Scientist: One helical glutamate on our target, carbonic anhydrase from Spirochaeta thermophila, draws hydrogen bonds from much of the nanobody's CDR2 loop.

The target is MSQWICLLTCMDGRIQRPVLEFLLQRHPGAFVDTITEPGMDGLLATHRLEEIPGLLRKLEISLETHGARTIYVAGHTDCAGNPVDEAAHLAHFRRGIHLLTEHFPGIPVSGLWVGPTWEVASVEA

The starting nanobody is QVQLQESGGGLVQAGGSLRLSCAASGSVVSKAITTWYRQAPGKQREWVATMFTKGTTFYASSVEGRFTLSRDNAKNTVYLQMNSLKPEDTAVYYCNLYVGNVLYWGQGTQVTVSS

In silico complex, binder last:
């Protein structure tokens, strides 16, 4: 049975391949539902889920229809949609992971950070 | 143009039960993501529970085990059964339906739990 992964990420084209490759290396054979907004980490830190356009429907498809059992939130340096420093991005991850964990108890939520070296690192909440 | 009408709120003693109803105009409940929120005076709106279209449910930790979402598609109505009520559950409760890329809100119904 193939694993489904729900990925909430920035639309920035520079991070799509690095984040996907990181996830597939960690979860071989998985299908990654890629859900994007500019500065997703910042949006999750500052909005309720219903305030982010279309997000509830995309989460429903990923979590219920596809049966994804893990959520990743990705953010990155030099983000036009969330133009803040790394420390602020980390604070946004904590808030966004907390939001998602509260709404979806029992579904693990993890952060992925793409820093100035354009390598992907795990972020713990 | 979906209209939502909440009902079933009121005054209840701690330990009591209430069932909130959210009736929708039109046959939309079976196709909707349903969410309940609540807002106590002077506080931010708080998420309570969500039901996805196929019936998967999620509850806030403060209400888990006490509150139950359900729906009746024939009556086009969503329910929130609230058991073992506590004074801290006192709030205006709002239902919210997300259907067809549109978010519909009800007007809210007051729940007051006395100690």
């Amino acid at each position: 049975m193939s694993q489904w992964i729900c990925l909430l990420t920035c639309m920035d084209g520079r991070i799509q391949r690095p984040v996907l490759e990181f996830l597939l290396q960690r979860h071989p054979g998985a299908f990654v539902d890629t859900i994007t907004e500019p500065g997703m980490d910042g949006l999750l830190a500052t909005h309720r889920l219903e305030e982010i356009p279309g997000l509830l429907r995309k989460l429903e498809i990923s979590l219920e229809t596809h049966g994804a059992r893990t959520i990743y939130v990705a953010g990155h340096t030099d983000c036009a949609g969330n133009p803040v420093d790394e420390a602020a991005h980390l604070a946004h991850f904590r808030r966004g992971i907390h939001l998602l964990t509260e709404h979806f108890p029992g579904i693990p939520v993890s952060g992925l950070w793409v820093g100035p070296t354009w390598e992907v690192a795990s972020v713990e909440a | 143009q979906v209209q939502l009408q909440e009902s079933g709120g009121g005054l209840v003693q701690a330990g009591g039960s209430l069932r909130l109803s959210c009736a929708a105009s039109g046959s939309v409940v079976s196709k909707a993501i349903t969410t309940w929120y609540r807002q106590a005076p002077g506080k931010q709106r708080e998420w309570v529970a969500t039901m996805f279209t196929k019936g998967t449910t999620f509850y806030a930790s403060s209400v888990e085990g006490r509150f139950t979402l359900s729906r009746d598609n024939a009556k086009n109505t969503v329910y929130l059964q609230m058991n073992s009520l506590k004074p801290e559950d006192t709030a205006v409760y709002y239902c919210n339906l997300y259907v067809g890329n549109v978010l519909y809100w009800g007007q809210g119904t007051q729940v007051t739990v006395s100690s």

Colleague: That is the target's Glu64, with numbering sequential along each chain rather than by an antibody scheme. Nearby lie its Glu60 and Glu50, and hydrophobic residues including Leu56, Leu63 and Phe104. All structures and binding changes here are computed, not measured. Each design mutates the best nanobody so far, the reference, and is compared with it.

Scientist: What does p.Gly55Arg/p.Val102Lys do?

Colleague: The modelled interface improves, and this becomes the reference. In CDR2, Arg55 keeps glycine's backbone hydrogen bond to the target's Glu64, while CDR3 position 102 has no lasting contact before or after. Added positive charge might suit this acidic surface, but the contacts don't explain the gain, and neither mutation can be credited alone.

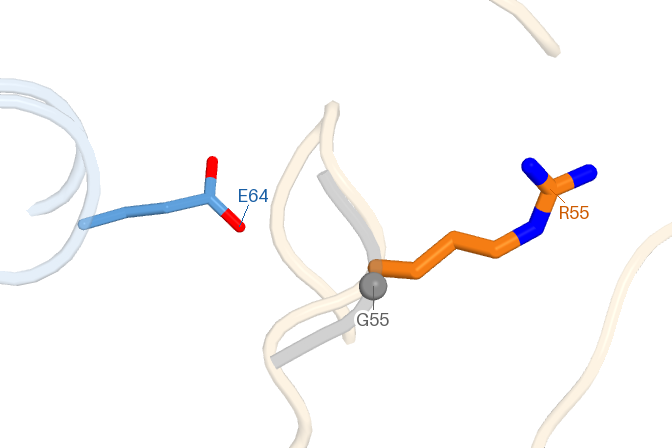
Position 55 in p.Gly55Arg, with the old residue gray, the new one orange and the target's Glu64 blue. Each close-up shows one of several predicted models, with close polar atoms joined by dashes; the text follows the consensus of the predictions, so the two can differ.

Scientist: And p.Arg55Asn?

Colleague: It is predicted to be tolerated, leaving the reference unchanged. Asparagine makes the same backbone bond to the target's Glu64, so a positive charge here appears dispensable.

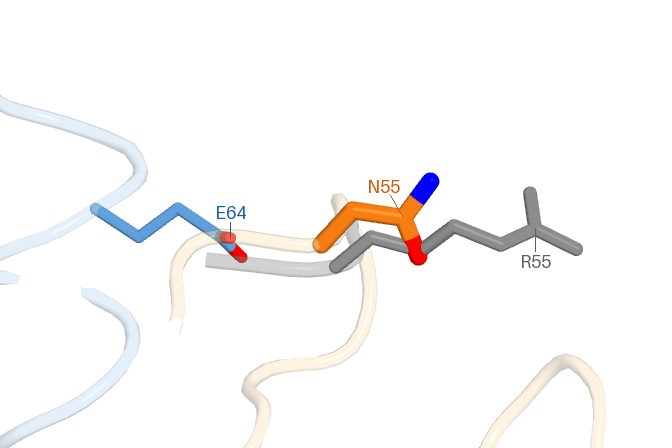
The p.Arg55Asn mutation beside the target's Glu64.

Scientist: What about p.Thr57Gln, also in CDR2?

Colleague: Computed binding holds about level. Neither polar side chain settles against the target, which probably explains the indifference.

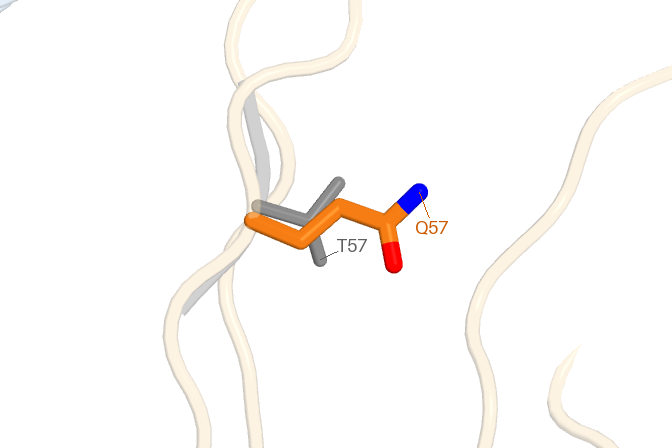
The p.Thr57Gln mutation, with no target residue close enough to draw.

Scientist: How does p.Phe58Tyr/p.Gly100Asp fare?

Colleague: The pair is predicted to be tolerated but is not carried forward. Like phenylalanine, Tyr58 in CDR2 rests against the target's loop residues Phe104, Pro105 and Ile107, preserving the aromatic ring there. CDR3 position 100 has no stable contact either way.

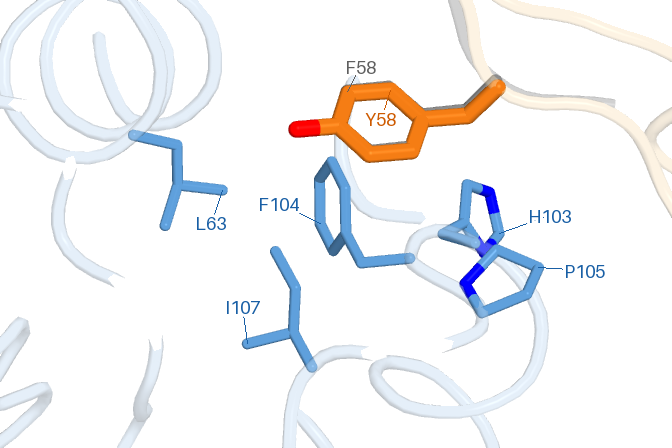
The p.Phe58Tyr mutation near the target's Phe104, Pro105 and Ile107.

Scientist: Suppose CDR2 takes p.Lys54His?

Colleague: The modelled interface is about as good as before. Histidine retains lysine's packing and backbone bond with the target's Glu64 and adds further hydrogen bonding to it, without evident benefit. Lys54 stays.

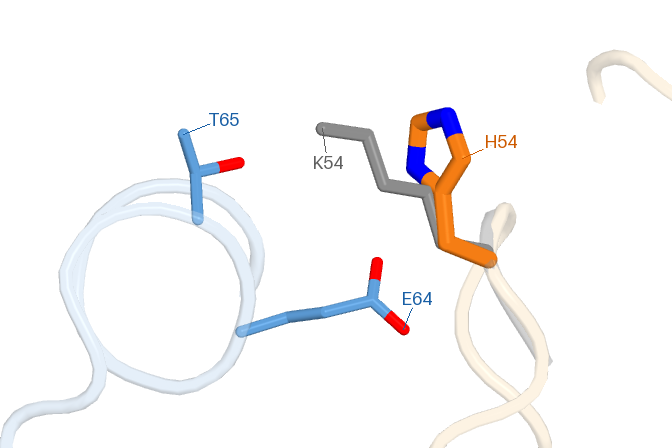
The p.Lys54His mutation beside the target's Glu64 and Thr65.

Scientist: And p.Arg55Val/p.Phe58Tyr?

Colleague: Computed binding goes down. The backbone bond to the target's Glu64 and the ring's contacts with its loop persist, so the contacts offer no explanation. Since Tyr58 is tolerated in another pairing, valine is the likelier cause. Its branching near the backbone may suit this loop less well than glycine, arginine or asparagine.

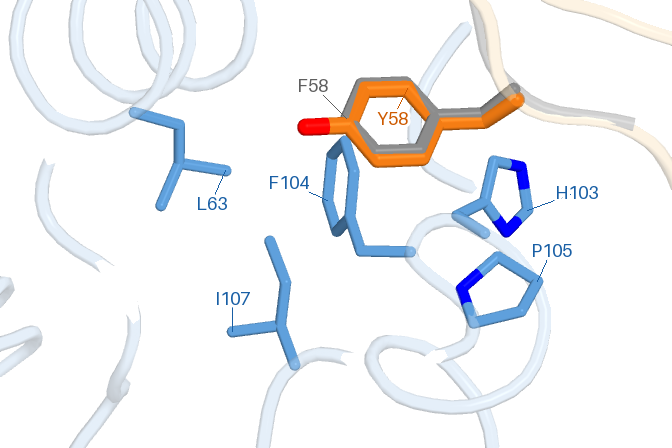
The p.Phe58Tyr mutation against the target's Phe104, Pro105 and Ile107.

Scientist: What happens with p.Phe58Met/p.Tyr98Phe?

Colleague: The modelled interface deteriorates sharply, and the nanobody has no reliable placement. Methionine removes the ring facing the target's Phe104, Pro105 and Ile107. In CDR3, Tyr98, which lies against the target's Arg57 in the reference, loses its hydroxyl. Either change could contribute.

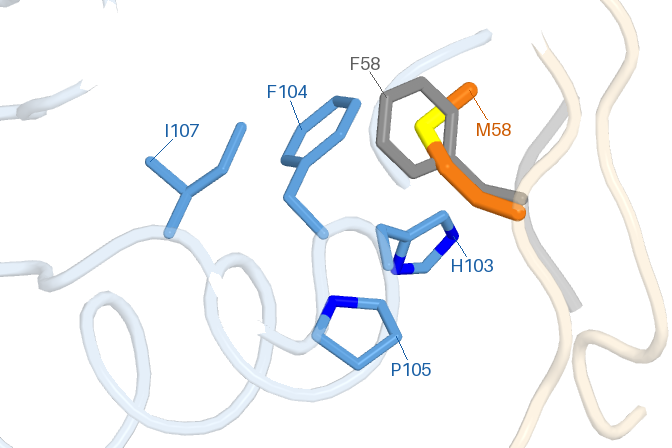
The p.Phe58Met mutation near the target's Phe104, Pro105 and Ile107.

Scientist: How about p.Phe52Leu/p.Arg55Lys?

Colleague: That is predicted to be very damaging, with no trustworthy binding arrangement. In the reference, CDR2's Phe52 spans the target's Glu60, Leu63, Glu64 and Phe104. Lysine preserves the charge at 55, so I suspect the lost ring, though this pair can't separate them.

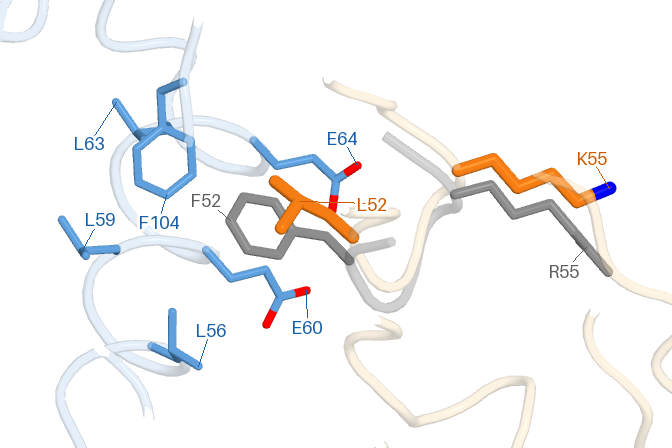
The p.Phe52Leu/p.Arg55Lys mutations near the target's Glu60, Leu63, Glu64 and Phe104.

Scientist: And p.Phe58Val by itself?

Colleague: Computed binding goes far down, and the position on the target becomes uncertain. Valine is hydrophobic but probably too short to cover the target's Phe104, Pro105 and Ile107 as the ring does.

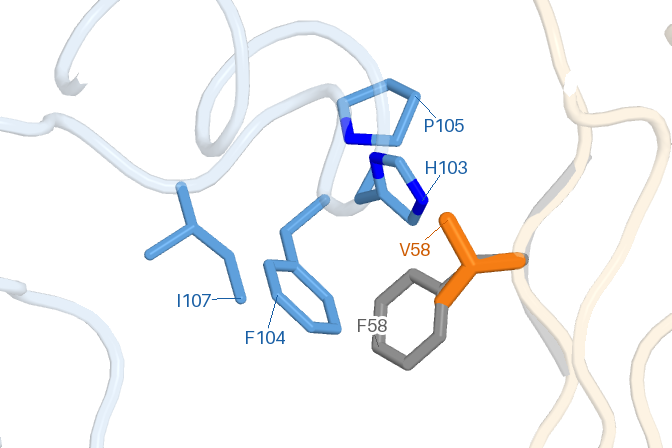
The p.Phe58Val variant laid onto the earlier design's pose, near the target's Phe104, Pro105 and Ile107.

Scientist: What of p.Phe52Ile/p.Phe58Trp?

Colleague: The modelled interface deteriorates severely, leaving no dependable new contacts to read. Both rings touching the target's Phe104 are replaced. Isoleucine may underfill one space and tryptophan crowd the other, but neither is tested alone.

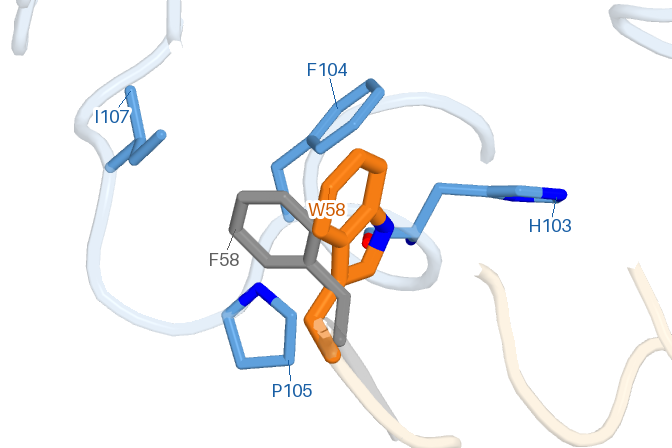
The p.Phe58Trp mutation laid onto the earlier design's pose, near the target's Phe104, Pro105 and Ile107.

Scientist: What does p.Phe58Leu give?

Colleague: A steep drop in computed binding, with no convincing placement. Leucine reaches further than valine yet also fares badly, suggesting that the target's loop around Pro105 prefers a flat aromatic face.

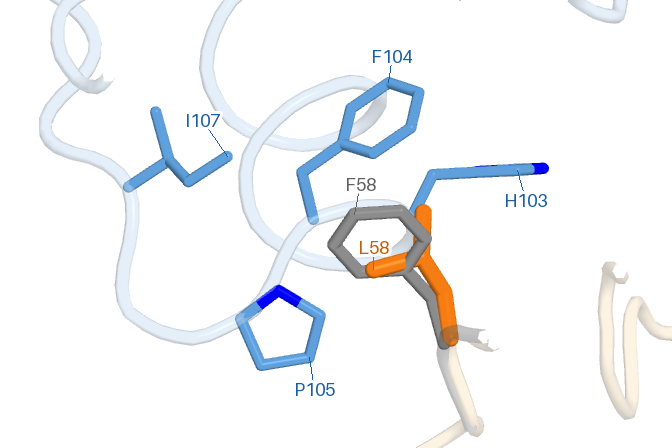
The p.Phe58Leu variant laid onto the earlier design's pose, near the target's Phe104, Pro105 and Ile107.

Scientist: And p.Phe52Leu alone?

Colleague: It is predicted to be highly damaging, and the complex is no longer reliably defined. So this mutation does great harm even without Lys55. Leucine probably cannot bridge from the target's Glu60 and Glu64 across to its Leu63 and Phe104.

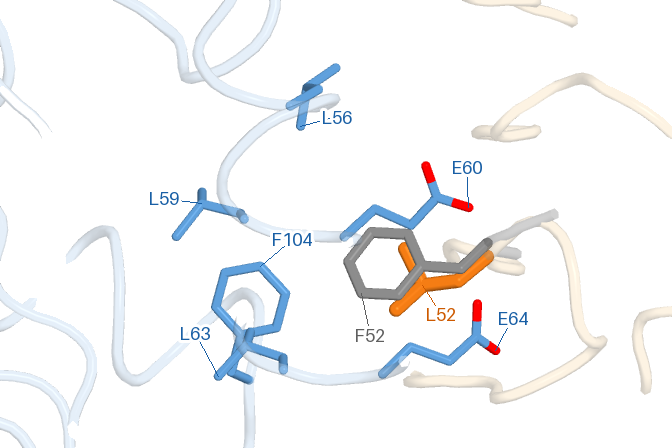
The p.Phe52Leu mutation among the target's Glu60, Leu63, Glu64 and Phe104.

Scientist: What about p.Phe52Gly?

Colleague: Computed binding goes down heavily, again without a credible arrangement. Glycine offers no side chain to the target's Leu63 and Phe104, and may also loosen the loop that grips its Glu64.

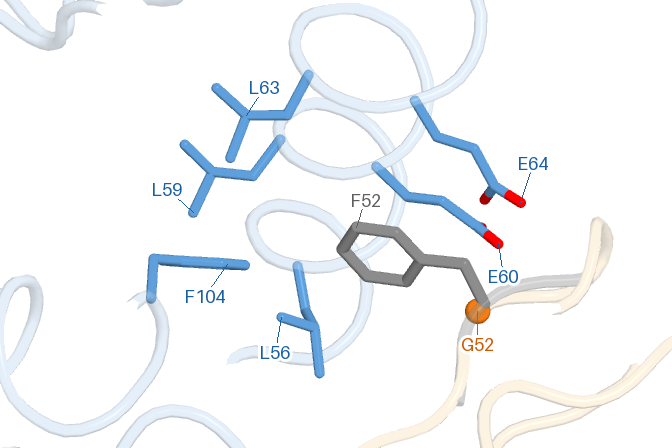
The p.Phe52Gly mutation near the target's Leu63, Glu64 and Phe104.

Scientist: How does p.Ile33Trp/p.Leu103Ala do?

Colleague: The modelled interface deteriorates greatly, and the docking is uncertain. In the reference, CDR1's Ile33 meets the target's Leu56 and Glu60, while CDR3's Leu103 meets its Glu50. Tryptophan could crowd the helix, or alanine could give up useful packing. This design can't distinguish those.

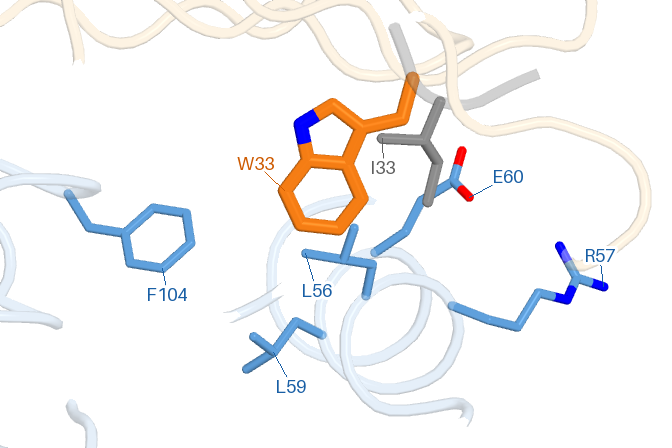
The p.Ile33Trp mutation near the target's Leu56, Arg57 and Glu60.

Scientist: And p.Phe58Glu/p.Tyr98Pro?

Colleague: It is predicted to be severely damaging, with no dependable placement. Glutamate brings charge to the hydrophobic patch around the target's Phe104. Proline removes the ring beside its Arg57 and may distort CDR3. Both are plausible causes.

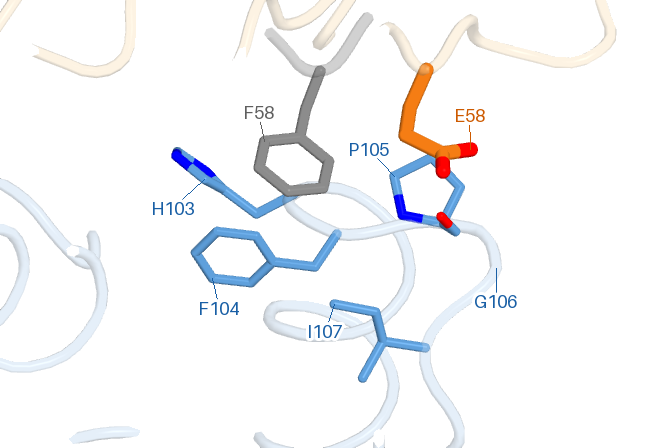
The p.Phe58Glu mutation near the target's Phe104, Pro105 and Ile107.

Scientist: What comes of p.Ile33Leu/p.Phe52Leu?

Colleague: Computed binding goes down a long way, though here the contacts can be read. Leu33 keeps isoleucine's contacts with the target's Leu56 and Glu60. Leu52 still touches the target's Glu60 and Glu64 but loses Leu63 and Phe104, supporting the idea that phenylalanine matters for its hydrophobic reach.

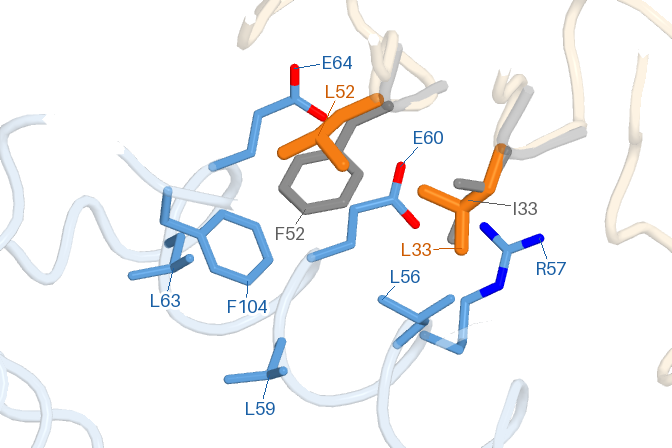
The p.Ile33Leu/p.Phe52Leu mutations near the target's Leu56, Glu60, Leu63, Glu64 and Phe104.

Scientist: And p.Thr53Lys in CDR2?

Colleague: It is predicted to be tolerated, and the reference stands. Threonine's hydrogen bonds to the target's Glu60 give way to packing against it and a backbone bond to Glu64. Lysine forms no salt bridge despite these acids, and the exchange seems roughly even.

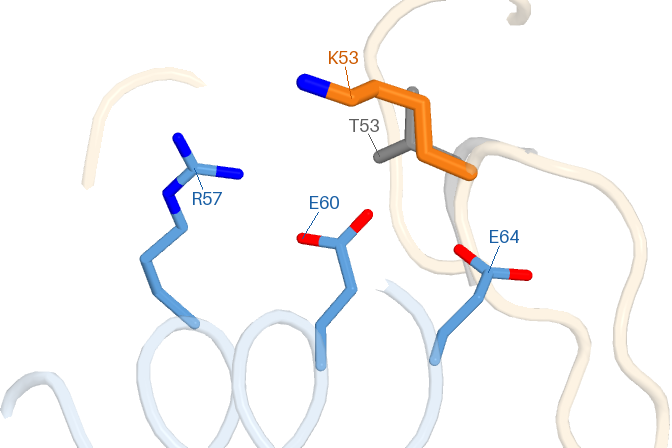
The p.Thr53Lys mutation near the target's Arg57, Glu60 and Glu64.

Scientist: What does p.Leu103Ala do on its own?

Colleague: It is predicted to be advantageous and becomes the reference. Alanine still touches the target's Glu50, and its neighbours rearrange. The nanobody's Tyr98 leaves the target's Arg57, packs against Glu50 and hydrogen bonds to the backbone of Gly54. The nanobody's Tyr37 gains contact with the target's Arg48, while its Arg45 loses a backbone bond to that residue. The smaller side chain may make room for this fit. The result also points to Trp33 as the problem in the earlier pairing.

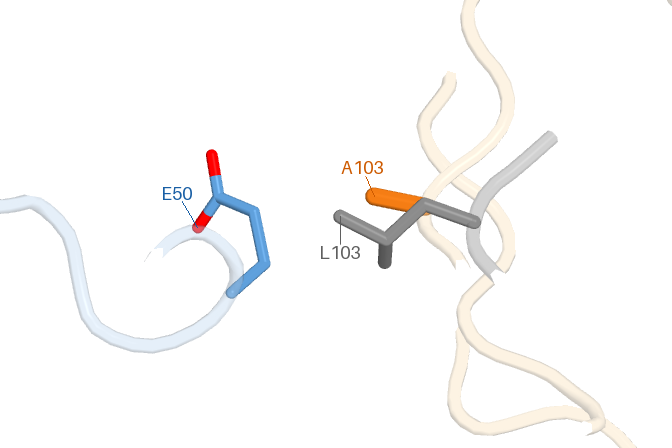
The p.Leu103Ala mutation beside the target's Glu50.

Scientist: Which design is best overall?

Colleague: The one carrying p.Gly55Arg/p.Val102Lys/p.Leu103Ala. Its computed binding is far better than the start's, although confidence in the modelled interface is only moderate.

Its sequence is QVQLQESGGGLVQAGGSLRLSCAASGSVVSKAITTWYRQAPGKQREWVATMFTKRTTFYASSVEGRFTLSRDNAKNTVYLQMNSLKPEDTAVYYCNLYVGNKAYWGQGTQVTVSS

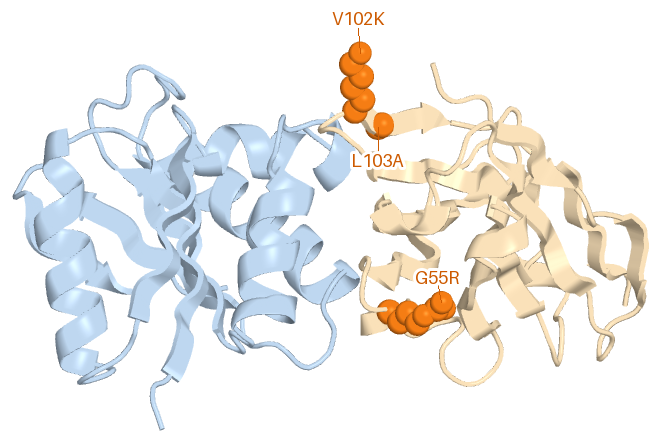
The whole final complex, with the target pale blue, the nanobody pale orange and the side chains that differ from the start as orange spheres.

Scientist: So what does this target want from a binder?

Colleague: The predictions favor aromatic rings around the target's Phe104: phenylalanine at nanobody position 52, reaching Leu63 too, and phenylalanine or perhaps tyrosine at 58, covering Pro105 and Ile107. Between those rings' positions, CDR2 hydrogen bonds to the target's Glu60 and Glu64, largely through its backbone, and accepts some polar swaps at 53, 54, 55 and 57.

They also favor a small residue at nanobody position 103, with Tyr98 and framework Tyr37 against the target's Glu50, and a moderate aliphatic side chain at 33 against its Leu56. Framework Trp47 and Trp105 add packing, but their importance is untested. The changes to avoid are smaller, nonaromatic residues at 52 or 58 and, less certainly, tryptophan at 33 or valine at 55.